Questions and answers on a nanobody against FlaR

The target is DNA topology modulation protein FlaR, from bacteria; the chain used here may be only one domain of it.

Target sequence: MKIQIIGYSGSGKSTLAKTLANHYNLPLLYLDAVNFYDNWQERTFEEKNAIVEKFLNDNPDGWVIDGNYSNIGKRRFEESDITIFLNYNRFYCYKMAKQRFKENKNKKRESCPCIETFDLGFRWWILYQSRTNKRRKKHIENLNKTKNIKLTFKNRKQLEKYLRKNNILN

The binder is a nanobody, a single antibody domain that recognizes its target mainly through three loops, CDR1, CDR2 and CDR3. Both chains are numbered sequentially from their first residue, not by an antibody scheme.

Starting nanobody: QVQLVESGGGLVQAGGSLRLSCAASGFTFNNYVTYWYRQAPGKEREWVAAISGLLDVSEYADSVKGRFTISRDNAKNTVYLQMNSLKPEDTAVYYCYVRRSRDYWGQGTQVTVSA

How does the starting design sit? In the computed model, CDR2 lies on a largely nonpolar patch of the target: the binder's Leu54 and Leu55 reach Met1, Tyr24, Ile82 and Tyr162, while its Ala50, Val57 and Glu59 lie against Ile149. From CDR1, Val33 covers Asp81, Ile82 and Ile149, and Tyr35 hydrogen-bonds to Asp81. From CDR3, Arg99 meets the acidic Glu79 and Asp81, and Ser101 sits by Pro60 and Asp61. Framework residue Trp47 leans on Lys147.

Everything that follows, structures and verdicts alike, is computed; nobody has measured whether these proteins bind. Each variant is compared with the baseline, the best design so far.

Is the S101L variant predicted to bind the target more tightly than the baseline does? Binder Ser101, in CDR3, rests against the target's Pro60, and its backbone hydrogen-bonds to Asp61.
Prediction: No, less tightly. The model finds no clear placement for Leu101, so there are no new contacts to read. Leucine is larger and nonpolar, and may crowd this spot. The starting design remains the baseline.

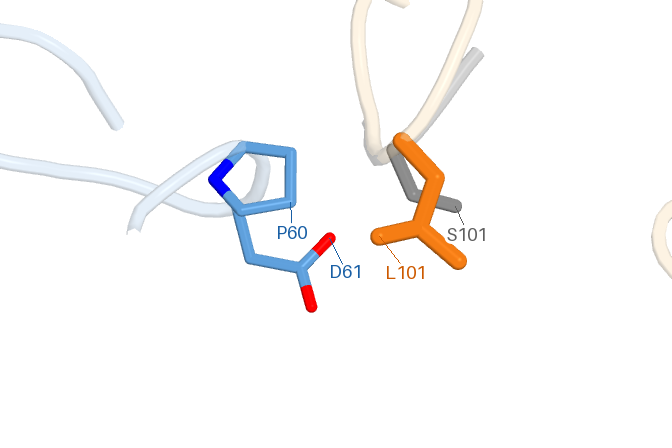
S101L, with the old side chain in gray, the new one in orange and the target's Pro60 and Asp61 in blue. Here and below, any dashes link polar atoms that lie close in one sampled model; the description keeps to bonds found in a majority of the models.

Is the target predicted to be bound less tightly after N31R+R99K? Binder Asn31, in CDR1, only grazes Met1. Arg99, in CDR3, hydrogen-bonds to the backbone of Glu79, lies against that residue and forms a salt bridge with Asp81.
Prediction: Yes, less tightly. Neither new residue is placed reliably, and the pair alone cannot show which replacement is responsible. The baseline stands.

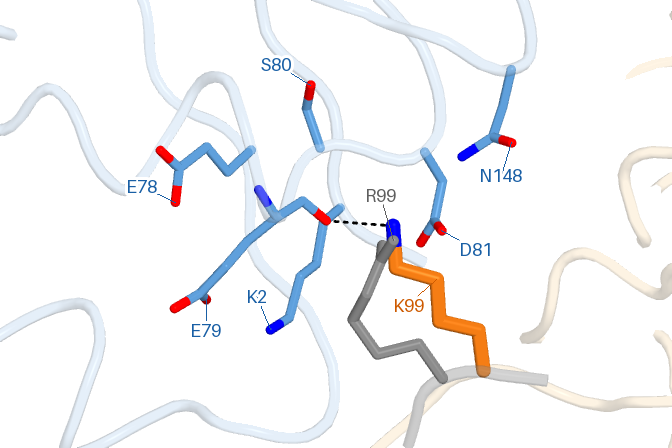
R99K from the paired variant, with the target's Lys2, Glu78, Glu79, Ser80, Asp81 and Asn148.

Is R99K, on its own, harmful or helpful? The residue replaced is the same Arg99, with its contacts to Glu79 and Asp81.
Prediction: Harmful, apparently. Lys99 has no dependable position in the model. Lysine keeps the positive charge, so charge alone does not explain the result; arginine's larger charged group may suit the baseline better. The baseline is unchanged.

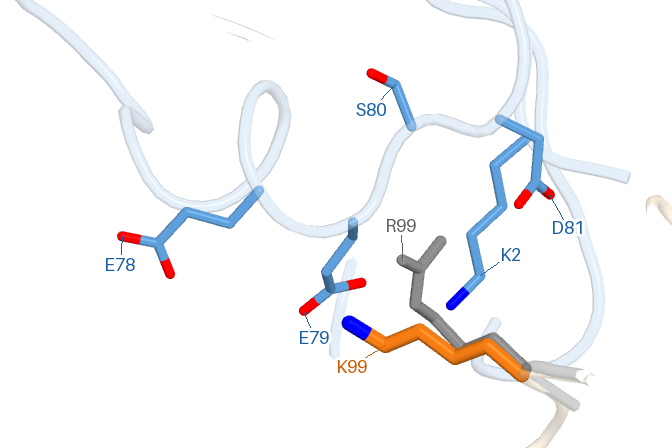
R99K as a single replacement, with the target's Lys2, Glu78, Glu79, Ser80 and Asp81.

Is the N31R variant predicted to bind the target more tightly than the baseline does? Here Arg99 is kept, and only Asn31, with its faint contact to Met1, is replaced.
Prediction: Yes, more tightly, and by a wide margin. Arg31 hydrogen-bonds to the backbone of Tyr24, and its own backbone pairs with that of Met1. Elsewhere, binder Asp56 forms a salt bridge with Lys165 and a backbone hydrogen bond to Asn166, and Leu55 reaches Asn166 but gives up its backbone hydrogen bond to Tyr162. The longer, polar arginine probably reaches a partner that asparagine could not. N31R is carried forward as the new baseline.

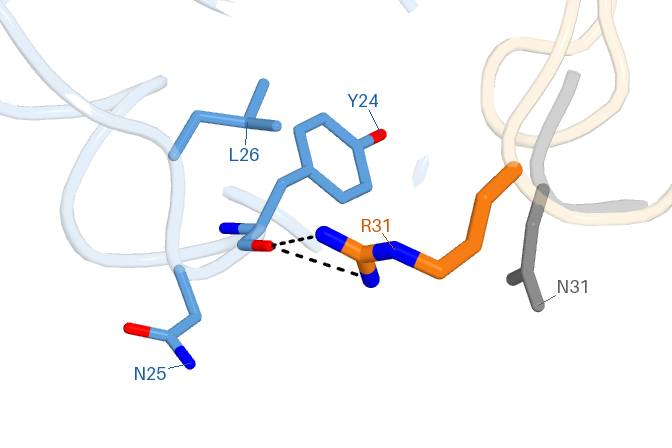
N31R, with the target's Tyr24, Asn25 and Leu26.

Is the target predicted to be bound less tightly after V57R? Binder Val57, in CDR2, lies against the target's Ile149 and Leu151.
Prediction: Yes, far less tightly. The model cannot settle where Arg57 goes. A long, charged side chain is probably a poor match for two nonpolar neighbors. The baseline holds.

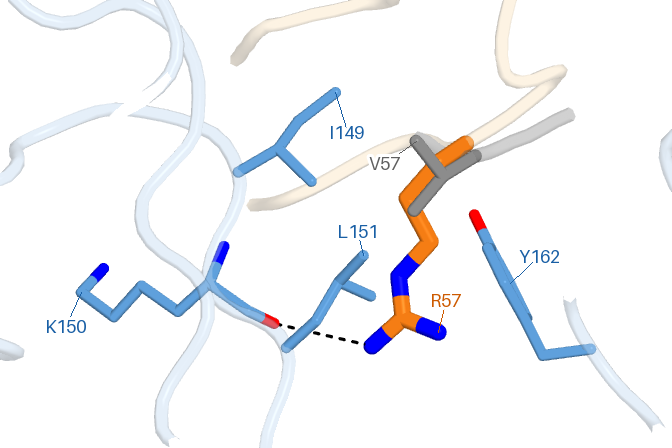
V57R, with the target's Ile149, Lys150, Leu151 and Tyr162.

Is S52N harmful or helpful? Binder Ser52, in CDR2, lightly brushes Met1, Ile82 and Ile149.
Prediction: Harmful, apparently, and severely so. No trustworthy contacts emerge for Asn52. Asparagine is bulkier than serine, and there may be little room beside these residues. The baseline does not change.

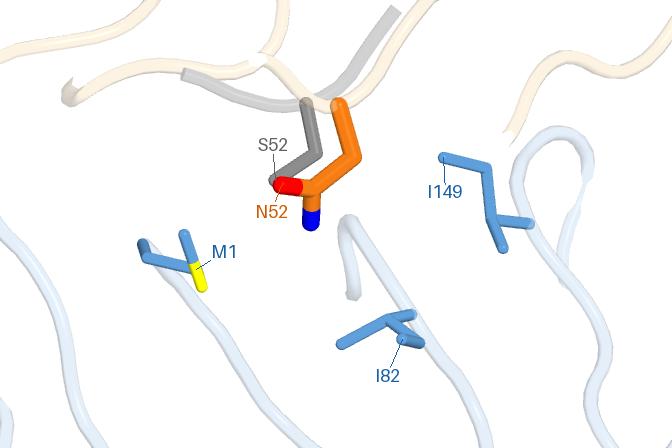
S52N, with the target's Met1, Ile82 and Ile149.

Is the S52V variant predicted to bind the target more tightly than the baseline does? The same Ser52, with its light contacts to Met1, Ile82 and Ile149, is replaced, this time by a nonpolar residue.
Prediction: No, much less tightly. Val52 is not placed with confidence either. Since a polar and a nonpolar replacement both fall far short, size looks a likelier problem than polarity. The baseline is kept.

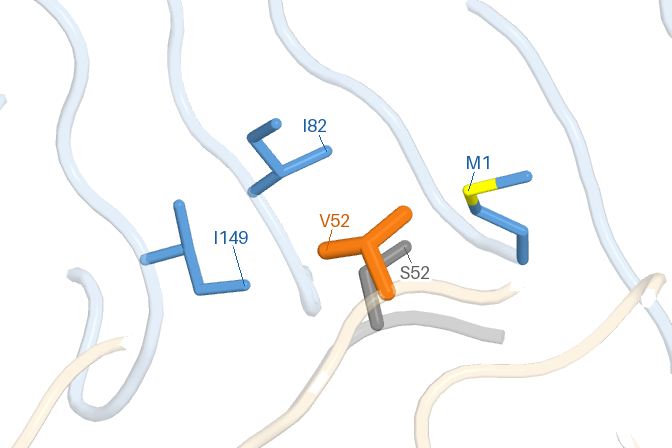
S52V, with the target's Met1, Ile82 and Ile149.

Is the target predicted to be bound less tightly after V57I? Val57 touches Ile149 and Leu151, and isoleucine adds just one carbon.
Prediction: Yes, less tightly. Ile57 touches the same two residues, so the contacts do not explain the drop. The extra bulk may fit slightly worse, but that is only a guess. The baseline stays in place.

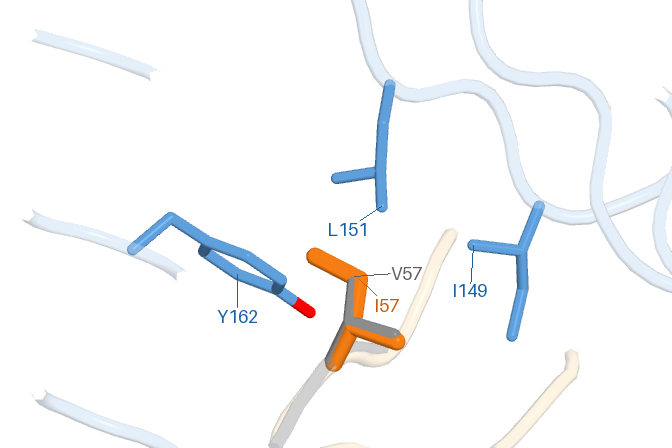
V57I, with the target's Ile149, Leu151 and Tyr162.

Is R100G harmful or helpful? In the current baseline, binder Arg100, in CDR3, forms a salt bridge with the target's Asp61.
Prediction: Helpful, apparently. Gly100 merely skims Lys2, Pro60 and Asp61, and the salt bridge is gone, so the listed contacts do not account for the gain. One possibility is that a smaller residue sits more easily here. R100G joins N31R in the new baseline.

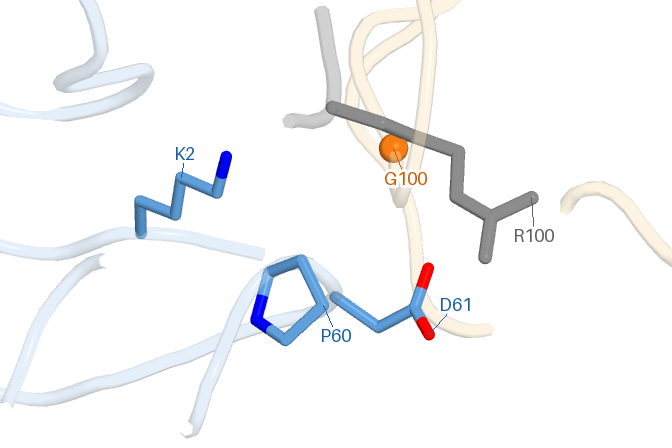
R100G, with the target's Lys2, Pro60 and Asp61.

Is the R99Y+G100R variant predicted to bind the target more tightly than the baseline does? Arg99 now hydrogen-bonds to the backbones of Glu79 and Ser80, lies against Glu79 and keeps its salt bridge with Asp81. Gly100 has only slight contacts with Lys2, Pro60 and Asp61.
Prediction: No, far less tightly. Neither new side chain has a reliable position. G100R simply reverses the previous gain, while tyrosine removes a positive charge beside acidic residues; both may contribute, and their shares are not separated. The baseline is retained.

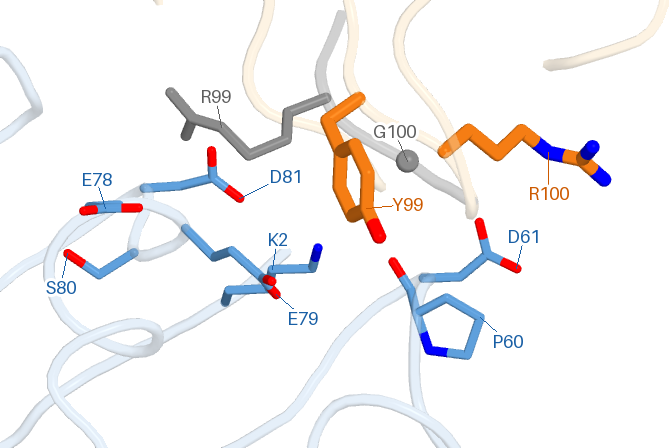
R99Y+G100R laid onto the earlier design's pose, with the target's Lys2, Pro60, Asp61, Glu78, Glu79, Ser80 and Asp81.

Is the target predicted to be bound less tightly after Y35W? Binder Tyr35, in CDR1, hydrogen-bonds to Asp81.
Prediction: Yes, far less tightly. Trp35 lies against Lys147 and Asn148 instead, and the bond to Asp81 disappears. Trp47 loses Lys147 and Leu55 loses Asn166, though Leu55 gains Met1 and the backbone of Leu54 gains a hydrogen bond to Tyr24. Tryptophan is aromatic too, but larger and without tyrosine's hydroxyl, which probably matters here. The baseline is untouched.

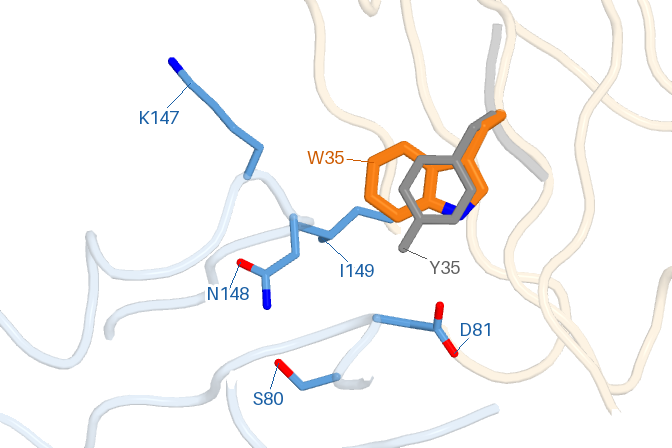
Y35W, with the target's Ser80, Asp81, Lys147, Asn148 and Ile149.

Is G100I harmful or helpful? Gly100 has no side chain beyond a hydrogen, and only skims Lys2, Pro60 and Asp61.
Prediction: Harmful, apparently, and by a large margin. Ile100 cannot be placed with any certainty. Its added bulk is a plausible cause. The baseline persists.

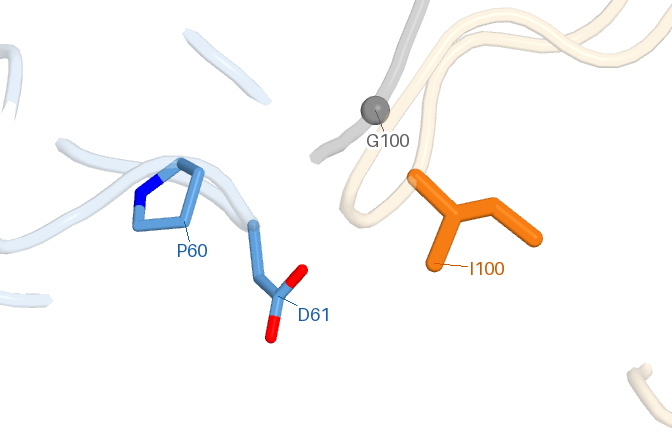
G100I, with the target's Pro60 and Asp61.

Is the S52T+R99N variant predicted to bind the target more tightly than the baseline does? Ser52 grazes Met1, Ile82 and Ile149; Arg99 holds Glu79, Ser80 and Asp81 as before.
Prediction: No, far less tightly. Thr52 lies against Ile82 and Ile149. Asn99 hydrogen-bonds to Lys2, Asp81 and the backbone of Glu79, yet being uncharged it cannot keep the salt bridge. Tyr35 gains Asn148, the backbone of Gly100 gains a hydrogen bond to Lys2, and Trp47 loses Lys147. The pair does not show which replacement costs more. The baseline remains as it was.

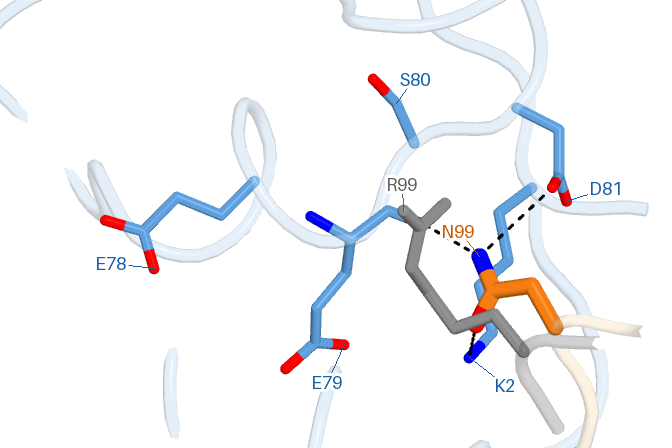
R99N from the paired variant, with the target's Lys2, Glu78, Glu79, Ser80 and Asp81.

Is the target predicted to be bound less tightly after D56I+R99K? Binder Asp56, in CDR2, has a salt bridge with Lys165 and a backbone hydrogen bond to Asn166. Arg99 has its usual contacts with Glu79, Ser80 and Asp81.
Prediction: No, more tightly. Ile56 lies against Lys165 and Asn166, and its backbone hydrogen-bonds to Tyr162 and Asn166. Lys99 hydrogen-bonds to the backbones of Glu78 and Ser80 and rests on Glu79, without the salt bridge to Asp81. Leu55 also gains Ile82. Lysine's retained positive charge probably still suits this acidic area, but neither replacement can be given the credit. Both enter the new baseline.

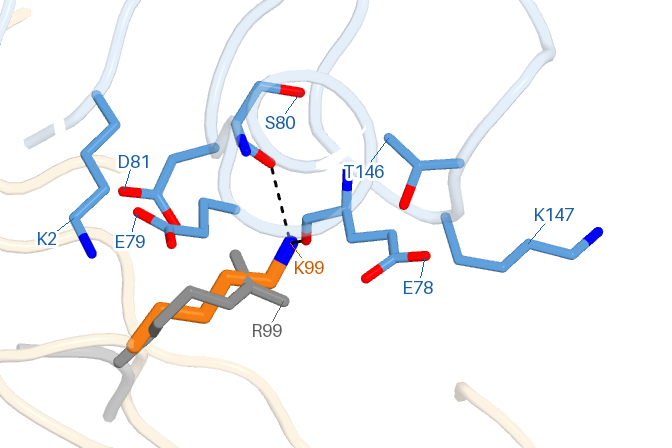
R99K from the paired variant, with the target's Lys2, Glu78, Glu79, Ser80, Asp81, Thr146 and Lys147.

Is L55I harmful or helpful? Binder Leu55, in CDR2, lies among Tyr24, Ile82, Tyr162 and Asn166.
Prediction: Harmful, apparently, and strongly. Ile55 keeps the first three and gains Met1, but loses Asn166; Val33 also loses Met1, and Ile56 loses Lys165. Leucine and isoleucine are equal in size and polarity, so the difference probably lies in their shape. The baseline stays.

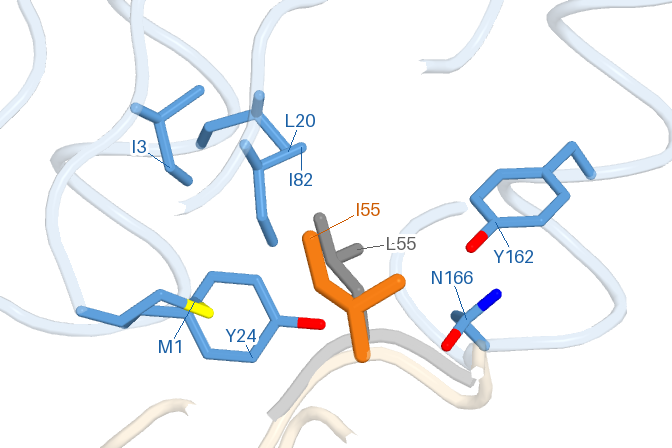
L55I, with the target's Met1, Ile3, Leu20, Tyr24, Ile82, Tyr162 and Asn166.

Is the L55V variant predicted to bind the target more tightly than the baseline does? The same Leu55, with its contacts to Tyr24, Ile82, Tyr162 and Asn166, is replaced, now by a smaller nonpolar residue.
Prediction: No, far less tightly. Val55 has no well-defined placement. Valine, like isoleucine, branches next to the backbone, and that shape may not suit this site. The baseline is not replaced.

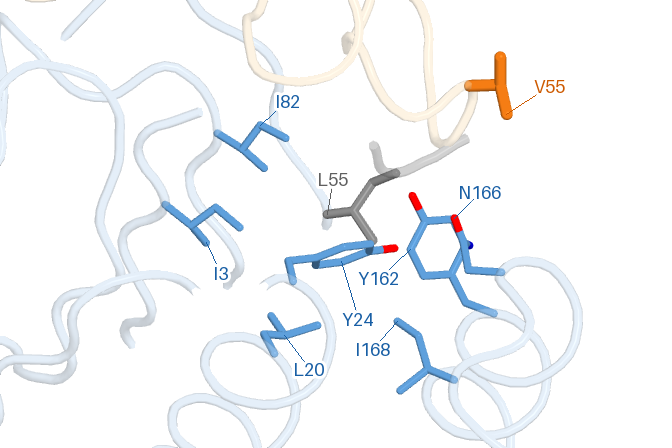
L55V laid onto the earlier design's pose, with the target's Ile3, Leu20, Tyr24, Ile82, Tyr162, Asn166 and Ile168.

Which design is the best overall? It is the D56I+R99K variant, which also carries N31R and R100G, and it is predicted to bind far more tightly than the starting design.

Final nanobody: QVQLVESGGGLVQAGGSLRLSCAASGFTFNRYVTYWYRQAPGKEREWVAAISGLLIVSEYADSVKGRFTISRDNAKNTVYLQMNSLKPEDTAVYYCYVKGSRDYWGQGTQVTVSA

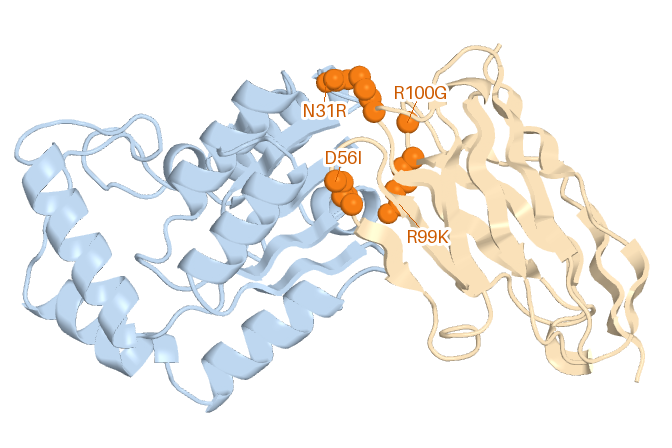
The whole final complex, with the target in pale blue, the binder in pale orange and the side chains that differ from the start as orange spheres.

What does this target want from a binder? The predictions favor a nonpolar CDR2 with closely matched shapes. Position 55 favors leucine over isoleucine or valine, against Tyr24, Ile82, Tyr162 and Asn166. Position 57 favors valine over isoleucine, and strongly over arginine, beside Ile149 and Leu151. Position 52 favors small serine: asparagine and valine both fall far behind, and threonine does so in a pair. Isoleucine at 56 appears in the best design, but was tested only together with R99K.

In CDR1, arginine at 31 is the clearest single gain, reaching the backbone of Tyr24, and tyrosine at 35 is favored over tryptophan beside Asp81.

In CDR3, position 99 faces Glu79 and Asp81 and seems to want a positive charge. Arginine beats lysine in the starting design, yet lysine works alongside D56I; tyrosine and asparagine do poorly, though only in pairs. Position 100 favors glycine over arginine or isoleucine, and position 101 favors serine over leucine, so bulk near Pro60 and Asp61 is best avoided. Val33, Trp47, Ala50, Leu54 and Glu59 also touch the target, but with no replacements tried there, their importance remains open.